# Side-chain edits in a nanobody directed at GcrA

The site considered here, on the cell cycle regulator GcrA from Bradyrhizobium, poses a problem of mixed chemistry. Its helices are rich in alanine, which offers little surface to grip, and they are studded and bordered with long, flexible, mostly basic side chains. A binder has to cover the nonpolar parts without burying charges that lack a partner.

Target sequence: MSPASGRRQHDNMKASKPKEWSDLERRKLSAMSRRRYGAAEIAAALRRHVGSVKRMAREMGLLLKK

Starting nanobody (VHH) sequence: QVQLQESGGGLVQAGGSLRLSCAASGRTSSINTMGWFRQAPGKEREFVTAIVWSDGYTNYADSVKGRFTISRDNAKNTAYLQMNSLKPEDTAVYYCAGIDFGPGGSVDVKRYWGQGTQVTVSS

The predicted pose of the binder on its target:
Amino acid sequence: MSPASGRRQHDNMKASKPKEWSDLERRKLSAMSRRRYGAAEIAAALRRHVGSVKRMAREMGLLLKK
Amino acid sequence: QVQLQESGGGLVQAGGSLRLSCAASGRTSSINTMGWFRQAPGKEREFVTAIVWSDGYTNYADSVKGRFTISRDNAKNTAYLQMNSLKPEDTAVYYCAGIDFGPGGSVDVKRYWGQGTQVTVSS
Repeated sequence: MSPASGRRQHDNMKASKPKEWSDLERRKLSAMSRRRYGAAEIAAALRRHVGSVKRMAREMGLLLKK
Repeated sequence: QVQLQESGGGLVQAGGSLRLSCAASGRTSSINTMGWFRQAPGKEREFVTAIVWSDGYTNYADSVKGRFTISRDNAKNTAYLQMNSLKPEDTAVYYCAGIDFGPGGSVDVKRYWGQGTQVTVSS
């Protein structure tokens, strides 16, 4: 019954995304960076705010086209 | 495989409104996201807004928040941009853009552009 142990971890299918980035999202970000997509386009494609995309790219050592 | 056609551009006075349309044709069933970019003379093309086709999730550039609204009509494969409270700095060629994701799990992403429609905001 403990909240930490008794709850299934599953994505919420509602409008908002989890704050944490999934492995698939990170791999798409990396692929789009190689193809020189801009941060704003990536943000739209991944349903993320532009600031979140830029922060994640920085954490991953990726350069994004403006 | 996908063609995008913008319409609705024109000349408008500052404070005025315009509504742009972007109709998609061809193999449109795989389109994930549609939106607009704009390019003013002597500047780089910049993101304006986008909408995710399946659920209507939207993203706006800070410079247009509260003034521009994107919407979609899935039956017509058309996205709309309502532009209100227009300013001279909104003057640009507006390009519709579409993004297609490959099959599930794919990291292949394709982007489509329209030909552009001119928006001119006079003071």

All complexes described here are computed models, and the binding outcomes are predicted from them rather than measured. Residues are numbered sequentially along each chain, without an antibody numbering scheme. Each candidate is a script-chosen edit of the running best, which is initially the starting design, a binder with no reliable placement on the target.

## D55V

Binder Asp55, in CDR2, becomes valine, exchanging a carboxylate for a small nonpolar branch. Its original contacts are unknown because the starting pose is uncertain. Once D55V is made, the binder is predicted to grip the target more loosely than the running best does. The candidate also lacks a dependable pose, so no contact explains the decline, and Asp55 stays.

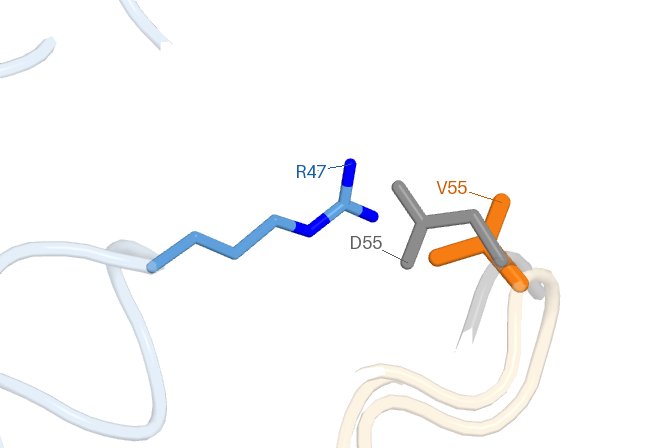
The D55V edit near target Arg47, with the old side chain in gray, the new one in orange and target residues in blue. In every panel, a dashed line is a polar contact in that particular model; the text counts only contacts that most of the models share.

## V52D

This edit places a negative charge at binder Val52, another CDR2 residue with no assignable partners. Basically, V52D pushes predicted binding downward. The complex remains unresolved. The cost of stripping water from a carboxylate may contribute, but no contacts are available to support that idea. The starting design remains the running best.

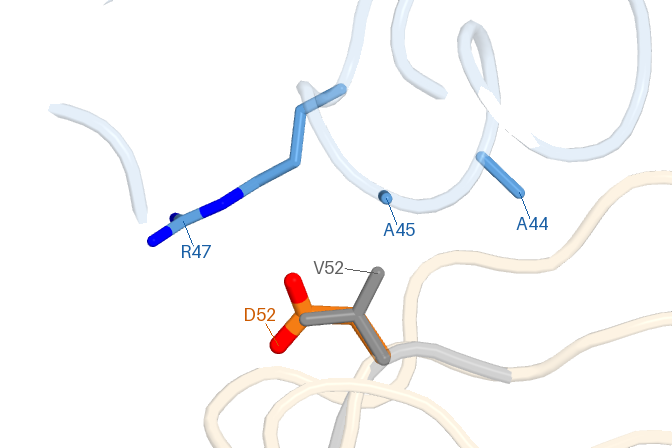
V52D with target Ala44, Ala45 and Arg47, the old binder superimposed on the new pose.

## Y57F

Binder Tyr57 in CDR2, whose contacts are likewise undefined, loses its hydroxyl. In terms of predicted binding, Y57F makes the binder superior to the running best. A credible pose emerges, in which Phe57 lies against the target loop of Arg47, Arg48 and His49. A flat ring plausibly suits the arginine stems and the histidine, although these contacts do not explain why removing the hydroxyl helps. Y57F is carried forward.

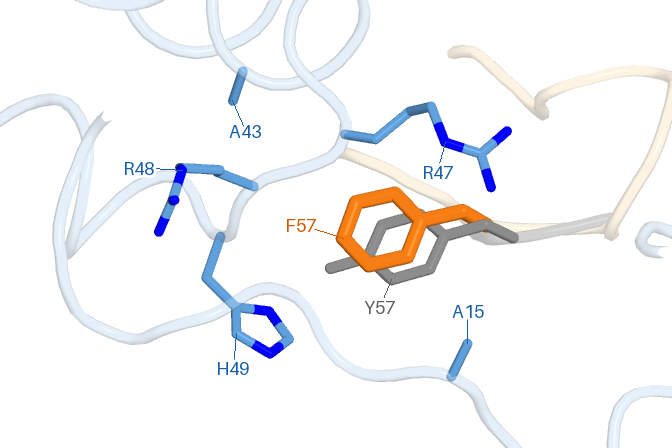
Y57F among target Ala15, Ala43, Arg47, Arg48 and His49.

## R111I

Binder Arg111 in CDR3 forms a salt bridge with target Glu41 and is here replaced by isoleucine. With R111I made, the binder is expected to hold the target far more loosely than the running best does. The model no longer settles on a trustworthy pose. Isoleucine has neither the reach nor the charge to pair with glutamate, which suggests that the bridge helps anchor the binder. Arg111 is retained.

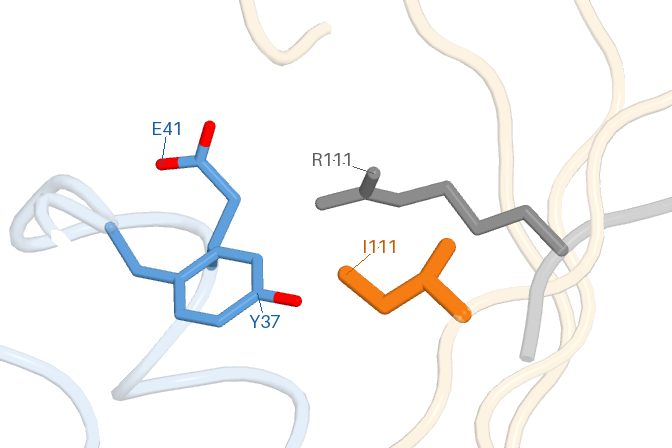
R111I beside target Tyr37 and Glu41.

## V107I

Binder Val107 in CDR3 rests on target Ala31, Met32 and Arg35, with a backbone hydrogen bond to Arg35. Isoleucine enlarges it by one carbon. V107I drives predicted binding sharply downward, and the binder's placement becomes uncertain. Because the chemistry hardly changes, the likely cause is steric: valine may already fill the space available against this helix. The edit is discarded.

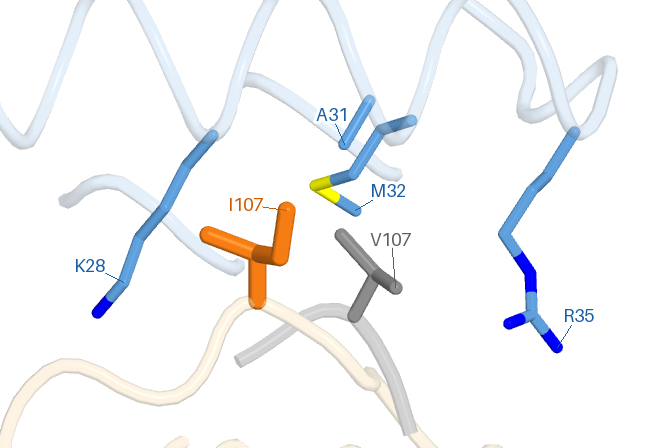
V107I with target Lys28, Ala31, Met32 and Arg35.

## N59T

Threonine replaces binder Asn59, a CDR2 residue that contacts target Ala43 and Ala44 and hydrogen bonds to the backbone of Ala44 and Arg48. In modelled binding, N59T puts the candidate ahead of the running best. Thr59 keeps the alanine contacts and bonds instead to the backbone of target Ala40. Its compact shape may fit this shallow surface better, offering a methyl to the alanines and a hydroxyl to the main chain. The running best is now Y57F/N59T.

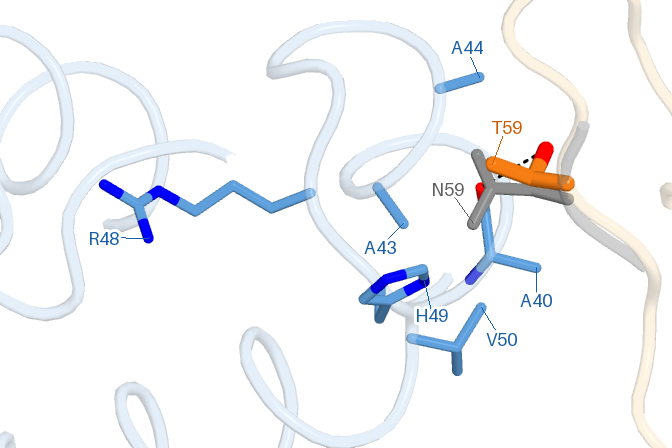
N59T with target Ala40, Ala43, Ala44, Arg48, His49 and Val50.

## V52Y

Binder Val52, which now touches target Arg47, becomes the much larger tyrosine. Once V52Y is made, the binder is predicted to grip the target more tightly than the running best does. Tyr52 reaches target Ala45 as well as Arg47, and the binder repositions. Binder Thr33 meets target Ala44, and binder Ile99 meets target Tyr37 and Glu41.

In exchange, binder Thr59 gives up its hydrogen bond to target Ala40 and its contact with Ala43, and binder Asp62 loses a salt bridge to target Lys54. Broader packing over the helix appears to outweigh these losses. V52Y/Y57F/N59T becomes the running best.

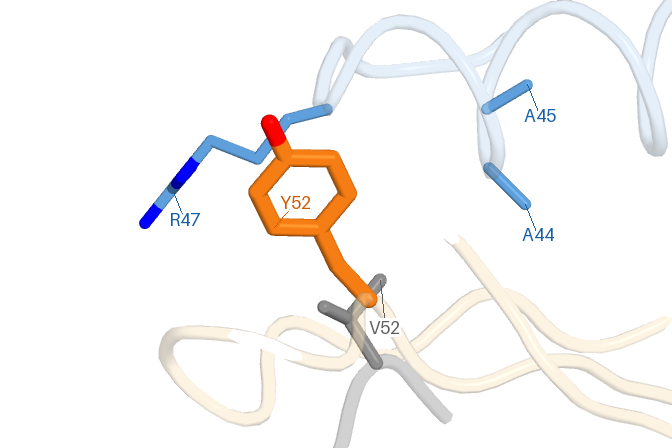
V52Y beside target Ala44, Ala45 and Arg47.

## F57L

Binder Phe57 spans target Arg47, Arg48 and His49; leucine keeps the position hydrophobic but removes the ring. F57L pushes computed binding steeply downward. Leu57 reaches only Arg47, and a new contact between binder Asp55 and that arginine does not compensate. Hydrophobicity alone seems insufficient, probably because a branched side chain covers less of the loop than a flat ring. Phe57 stays.

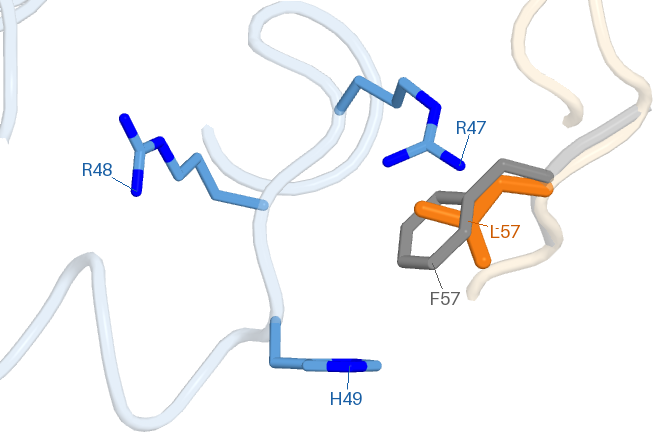
F57L with target Arg47, Arg48 and His49.

## F57Y

Binder Phe57, lying on the same target loop, reverts to the original tyrosine. In terms of predicted binding, F57Y leaves the binder roughly on par with the running best. Tyr57 preserves the loop contacts and adds a hydrogen bond to target His49, without evident benefit. Either ring apparently serves here, so the earlier advantage of phenylalanine may depend on the surrounding sequence, which has since changed at binder positions 52 and 59. The running best keeps Phe57.

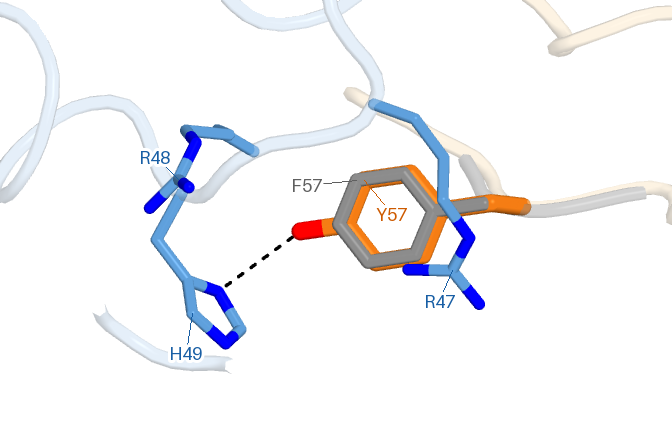
F57Y beside target Arg47, Arg48 and His49.

## F57I

Isoleucine, which branches close to the backbone, replaces binder Phe57 over target Arg47, Arg48 and His49. After F57I, the modelled grip is much looser than that of the running best. Ile57 leaves the loop and touches target Asn12, while binder Thr33 and Tyr52 lose target Ala44 and Ala45, respectively. As with leucine, the missing ring is the probable cause, and the disturbance extends to nearby packing. The edit is dropped.

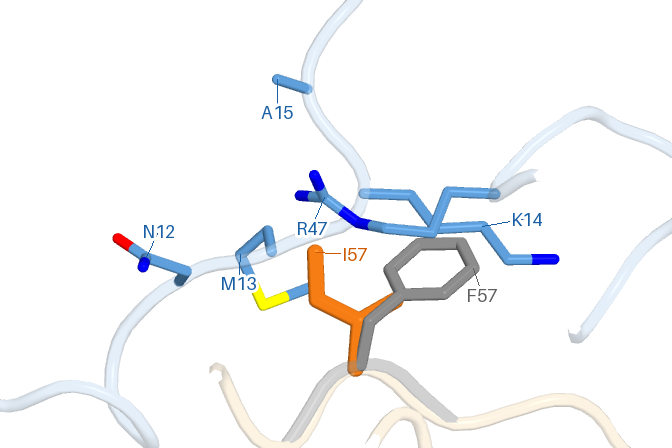
F57I with target Asn12, Met13, Lys14, Ala15 and Arg47, the old binder superimposed on the new pose.

## N32M

Binder Asn32 in CDR1 only grazes target Ala45 and is exchanged for the longer, nonpolar methionine. N32M moves predicted binding downward. Met32 finds no lasting partner, binder Tyr52 loses target Ala45, and binder Ile99 loses target Tyr37. Binder Thr33 gains a hydrogen bond to the backbone of target Ala44, binder Phe47 contacts that alanine, and binder Glu44 pairs with target Lys65. The effect therefore seems indirect, with the gains failing to repay the lost packing. Asn32 is kept.

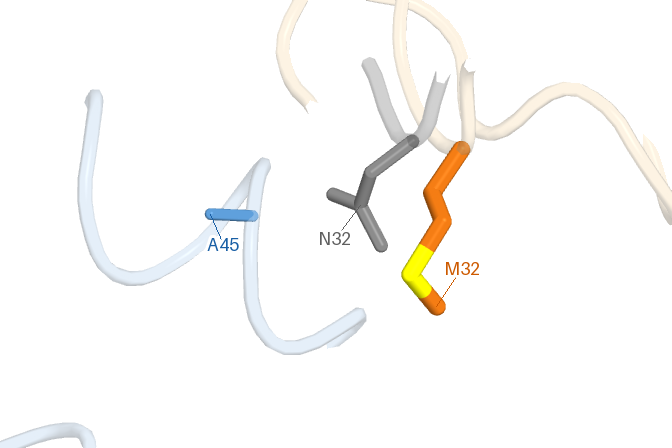
N32M near target Ala45.

## F57R

Arginine brings a positive charge to binder position 57, where phenylalanine covers target Arg47, Arg48 and His49. For binding the target, F57R is predicted to make the binder inferior to the running best. Arg57 lies along both arginines and hydrogen bonds to the Arg47 backbone and to His49, while binder Thr33 loses target Ala44. Its length and planar tip may imitate a ring better than leucine or isoleucine can, but its charge probably carries a cost beside this basic loop. The edit is not adopted.

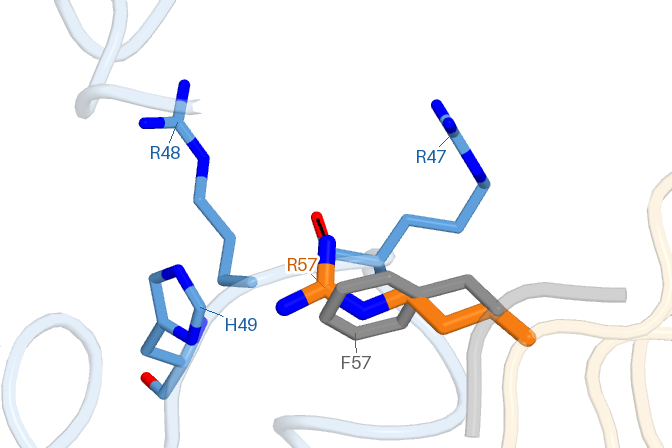
F57R with target Arg47, Arg48 and His49.

## G105D

Binder Gly105 in CDR3, in marginal contact with target Leu24 and Arg27, becomes aspartate. Once G105D is made, the binder is expected to grip the target about as tightly as the running best does. Asp105 merely brushes the same residues and forms no salt bridge with Arg27, perhaps because it remains largely in solvent. Gly105 stays.

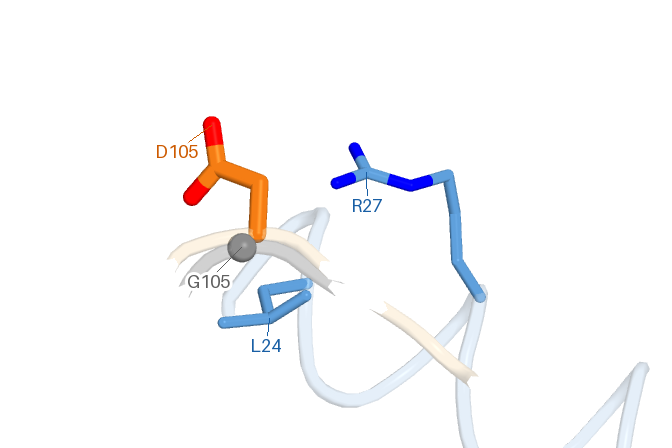
G105D near target Leu24 and Arg27.

## V109I

Binder Val109 in CDR3 sits against target Met32, Arg35 and Tyr37 and is lengthened to isoleucine. Basically, V109I pushes modelled binding downward. Ile109 retains Met32 and Tyr37 but trades its packing against Arg35 for a backbone hydrogen bond. Binder Asn32 gains a hydrogen bond to the backbone of target Ala45, whereas binder Val107 loses target Ala31. The added bulk may lift the neighboring valine from its seat. Val109 is retained.

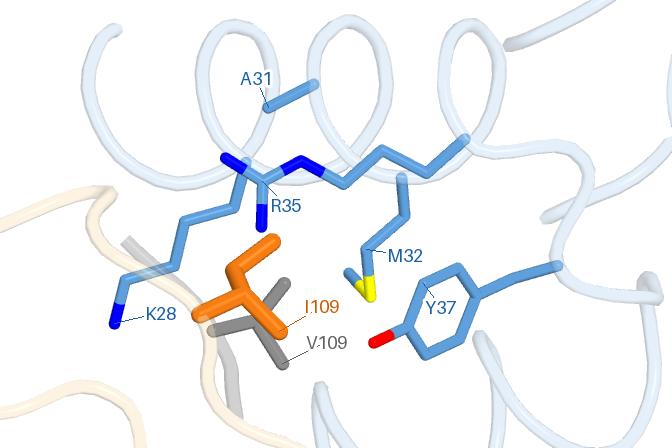
V109I among target Lys28, Ala31, Met32, Arg35 and Tyr37.

## T33S

Binder Thr33 in CDR1 contacts target Ala44; serine removes its methyl group. In predicted binding, T33S leaves the candidate about level with the running best. Ser33 has no persistent contact, and the binder resettles. Its Tyr52 moves from target Ala45 to Ala44, also bonding to that backbone, and its Glu44 pairs with target Lys65. Binder Phe57 and Ile99 lose target His49 and Tyr37, respectively. These changes appear to cancel, and Thr33 stays.

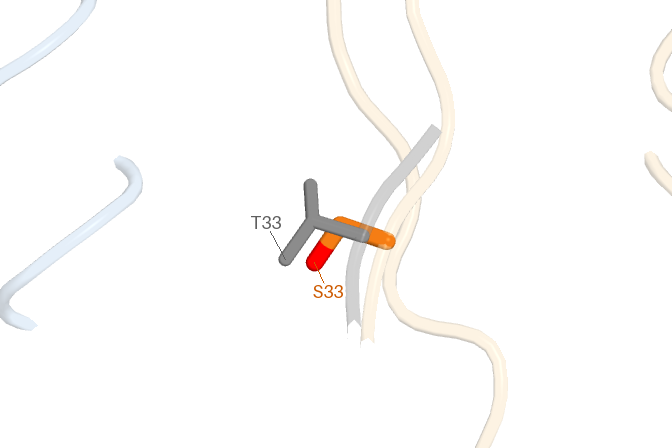
T33S, with the old binder superimposed on the new pose and no target residue near enough to draw.

## G105T

Threonine adds a branched, neutral side chain at binder Gly105, which skims target Leu24 and Arg27. With G105T in place, the predicted grip is about as tight as that of the running best. Thr105 makes the same glancing contacts. Together with the aspartate result, this suggests a tolerant position at the rim of the interface. The running best is unchanged.

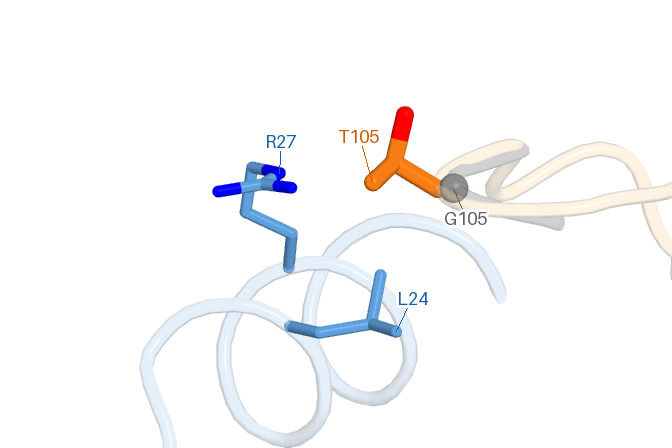
G105T near target Leu24 and Arg27.

## Y52F

Binder Tyr52, lying against target Ala45 and Arg47, loses its hydroxyl. Y52F moves computed binding essentially nowhere. Phe52 keeps both partners, which implies that the ring, more than the hydroxyl, accounts for the earlier gain over valine. Tyr52 is kept.

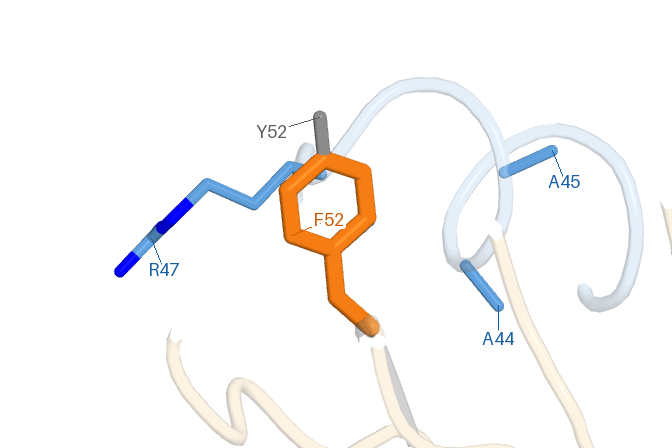
Y52F beside target Ala44, Ala45 and Arg47.

## R111S

Binder Arg111 now leans on target Tyr37 as well as pairing with Glu41, and is shortened to serine. In terms of predicted binding, R111S makes the binder far inferior to the running best. Ser111 holds no stable contact, and the pose changes. Binder Thr33, Tyr52 and Phe57 lose target Ala44, Ala45 and His49, respectively, while binder Tyr52 engages target Ala44 and binder Glu44 pairs with target Lys65. A similar rearrangement is tolerated with T33S, so the penalty probably comes from losing the arginine's own interactions, consistent with R111I. Arg111 stays.

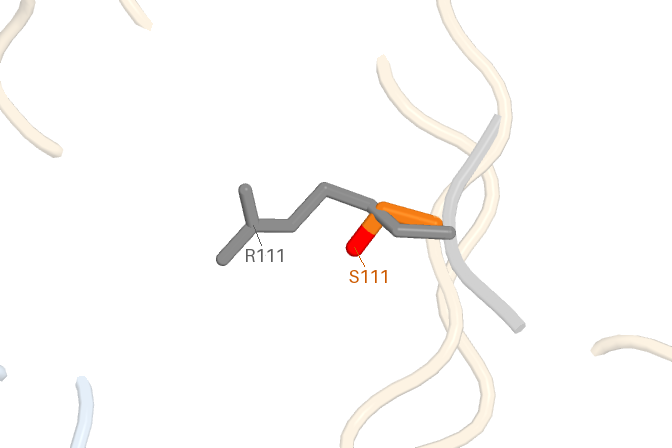
R111S, with the old binder overlaid on the new pose and no target residue within drawing distance.

## T33L

Leucine puts a larger nonpolar group in place of binder Thr33, which rests on target Ala44. Once T33L is made, the binder is predicted to hold the target more loosely than the running best does. Leu33 covers Ala45 as well as Ala44, but binder Phe57 loses target His49 and binder Phe101 loses target Lys28. The larger side chain may act as a wedge, gaining local contact at the expense of fit elsewhere. The edit is discarded.

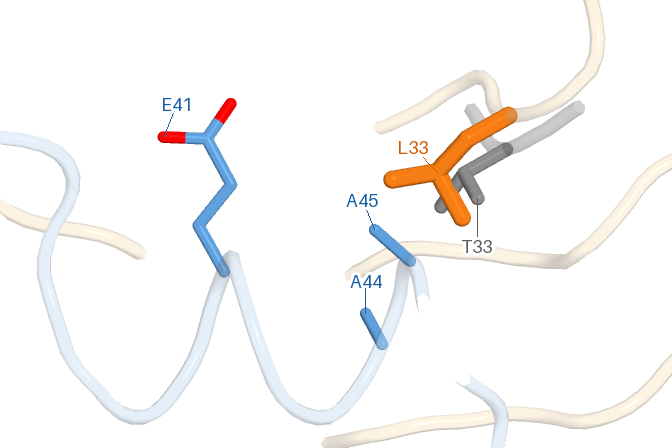
T33L with target Glu41, Ala44 and Ala45.

## V52Y/Y57F/N59T and the preferences of the site

The overall best design is V52Y/Y57F/N59T, with all of its edits in CDR2. It is predicted to bind far better than the starting design, and its interface is modelled with confidence.

Final sequence: QVQLQESGGGLVQAGGSLRLSCAASGRTSSINTMGWFRQAPGKEREFVTAIYWSDGFTTYADSVKGRFTISRDNAKNTAYLQMNSLKPEDTAVYYCAGIDFGPGGSVDVKRYWGQGTQVTVSS

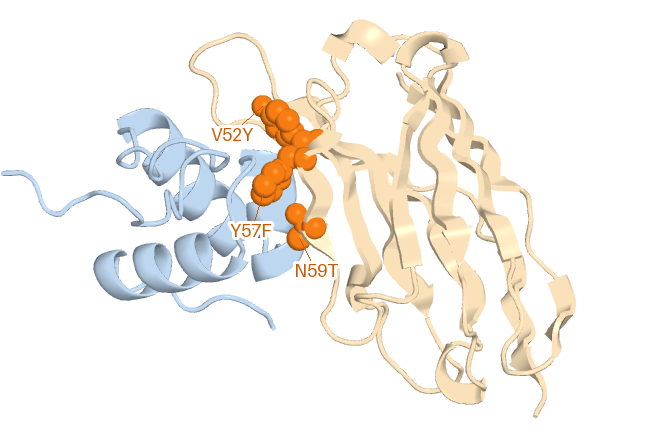
The whole final complex, with the target in pale blue, the binder in pale orange and the V52Y/Y57F/N59T side chains as orange spheres.

In CDR2, the predictions favor aromatic rings at binder position 52, against target Ala45 and Arg47, and at position 57, across target Arg47, Arg48 and His49. Phenylalanine and tyrosine serve about equally at either position in the final background. Threonine is preferred to asparagine at binder position 59, where it ends up on target Ala40 and Ala44. Aspartate is preferred to valine at position 55, consistent with its final salt bridge to target Arg47.

In CDR3, the predictions strongly favor binder Arg111, which pairs with target Glu41 and lies on Tyr37. They also favor valine at binder positions 107 and 109, along the target surface from Arg27 to Tyr37. Binder Ile99 and Phe101, with framework Phe37 and Phe47, supply further packing, although no edit tests them. Binder position 105 accepts aspartate or threonine without gain, and position 33 suits a small side chain such as threonine or serine.

The predictions argue against branched aliphatic or positively charged side chains at binder position 57, aspartate at 52, methionine at 32, extra bulk at 33, 107 or 109, and loss of the arginine at 111. Overall, they favor a binder that lays flat rings on the target's basic loop, fits compact side chains closely against its helices and meets its Glu41 with a long, positively charged partner.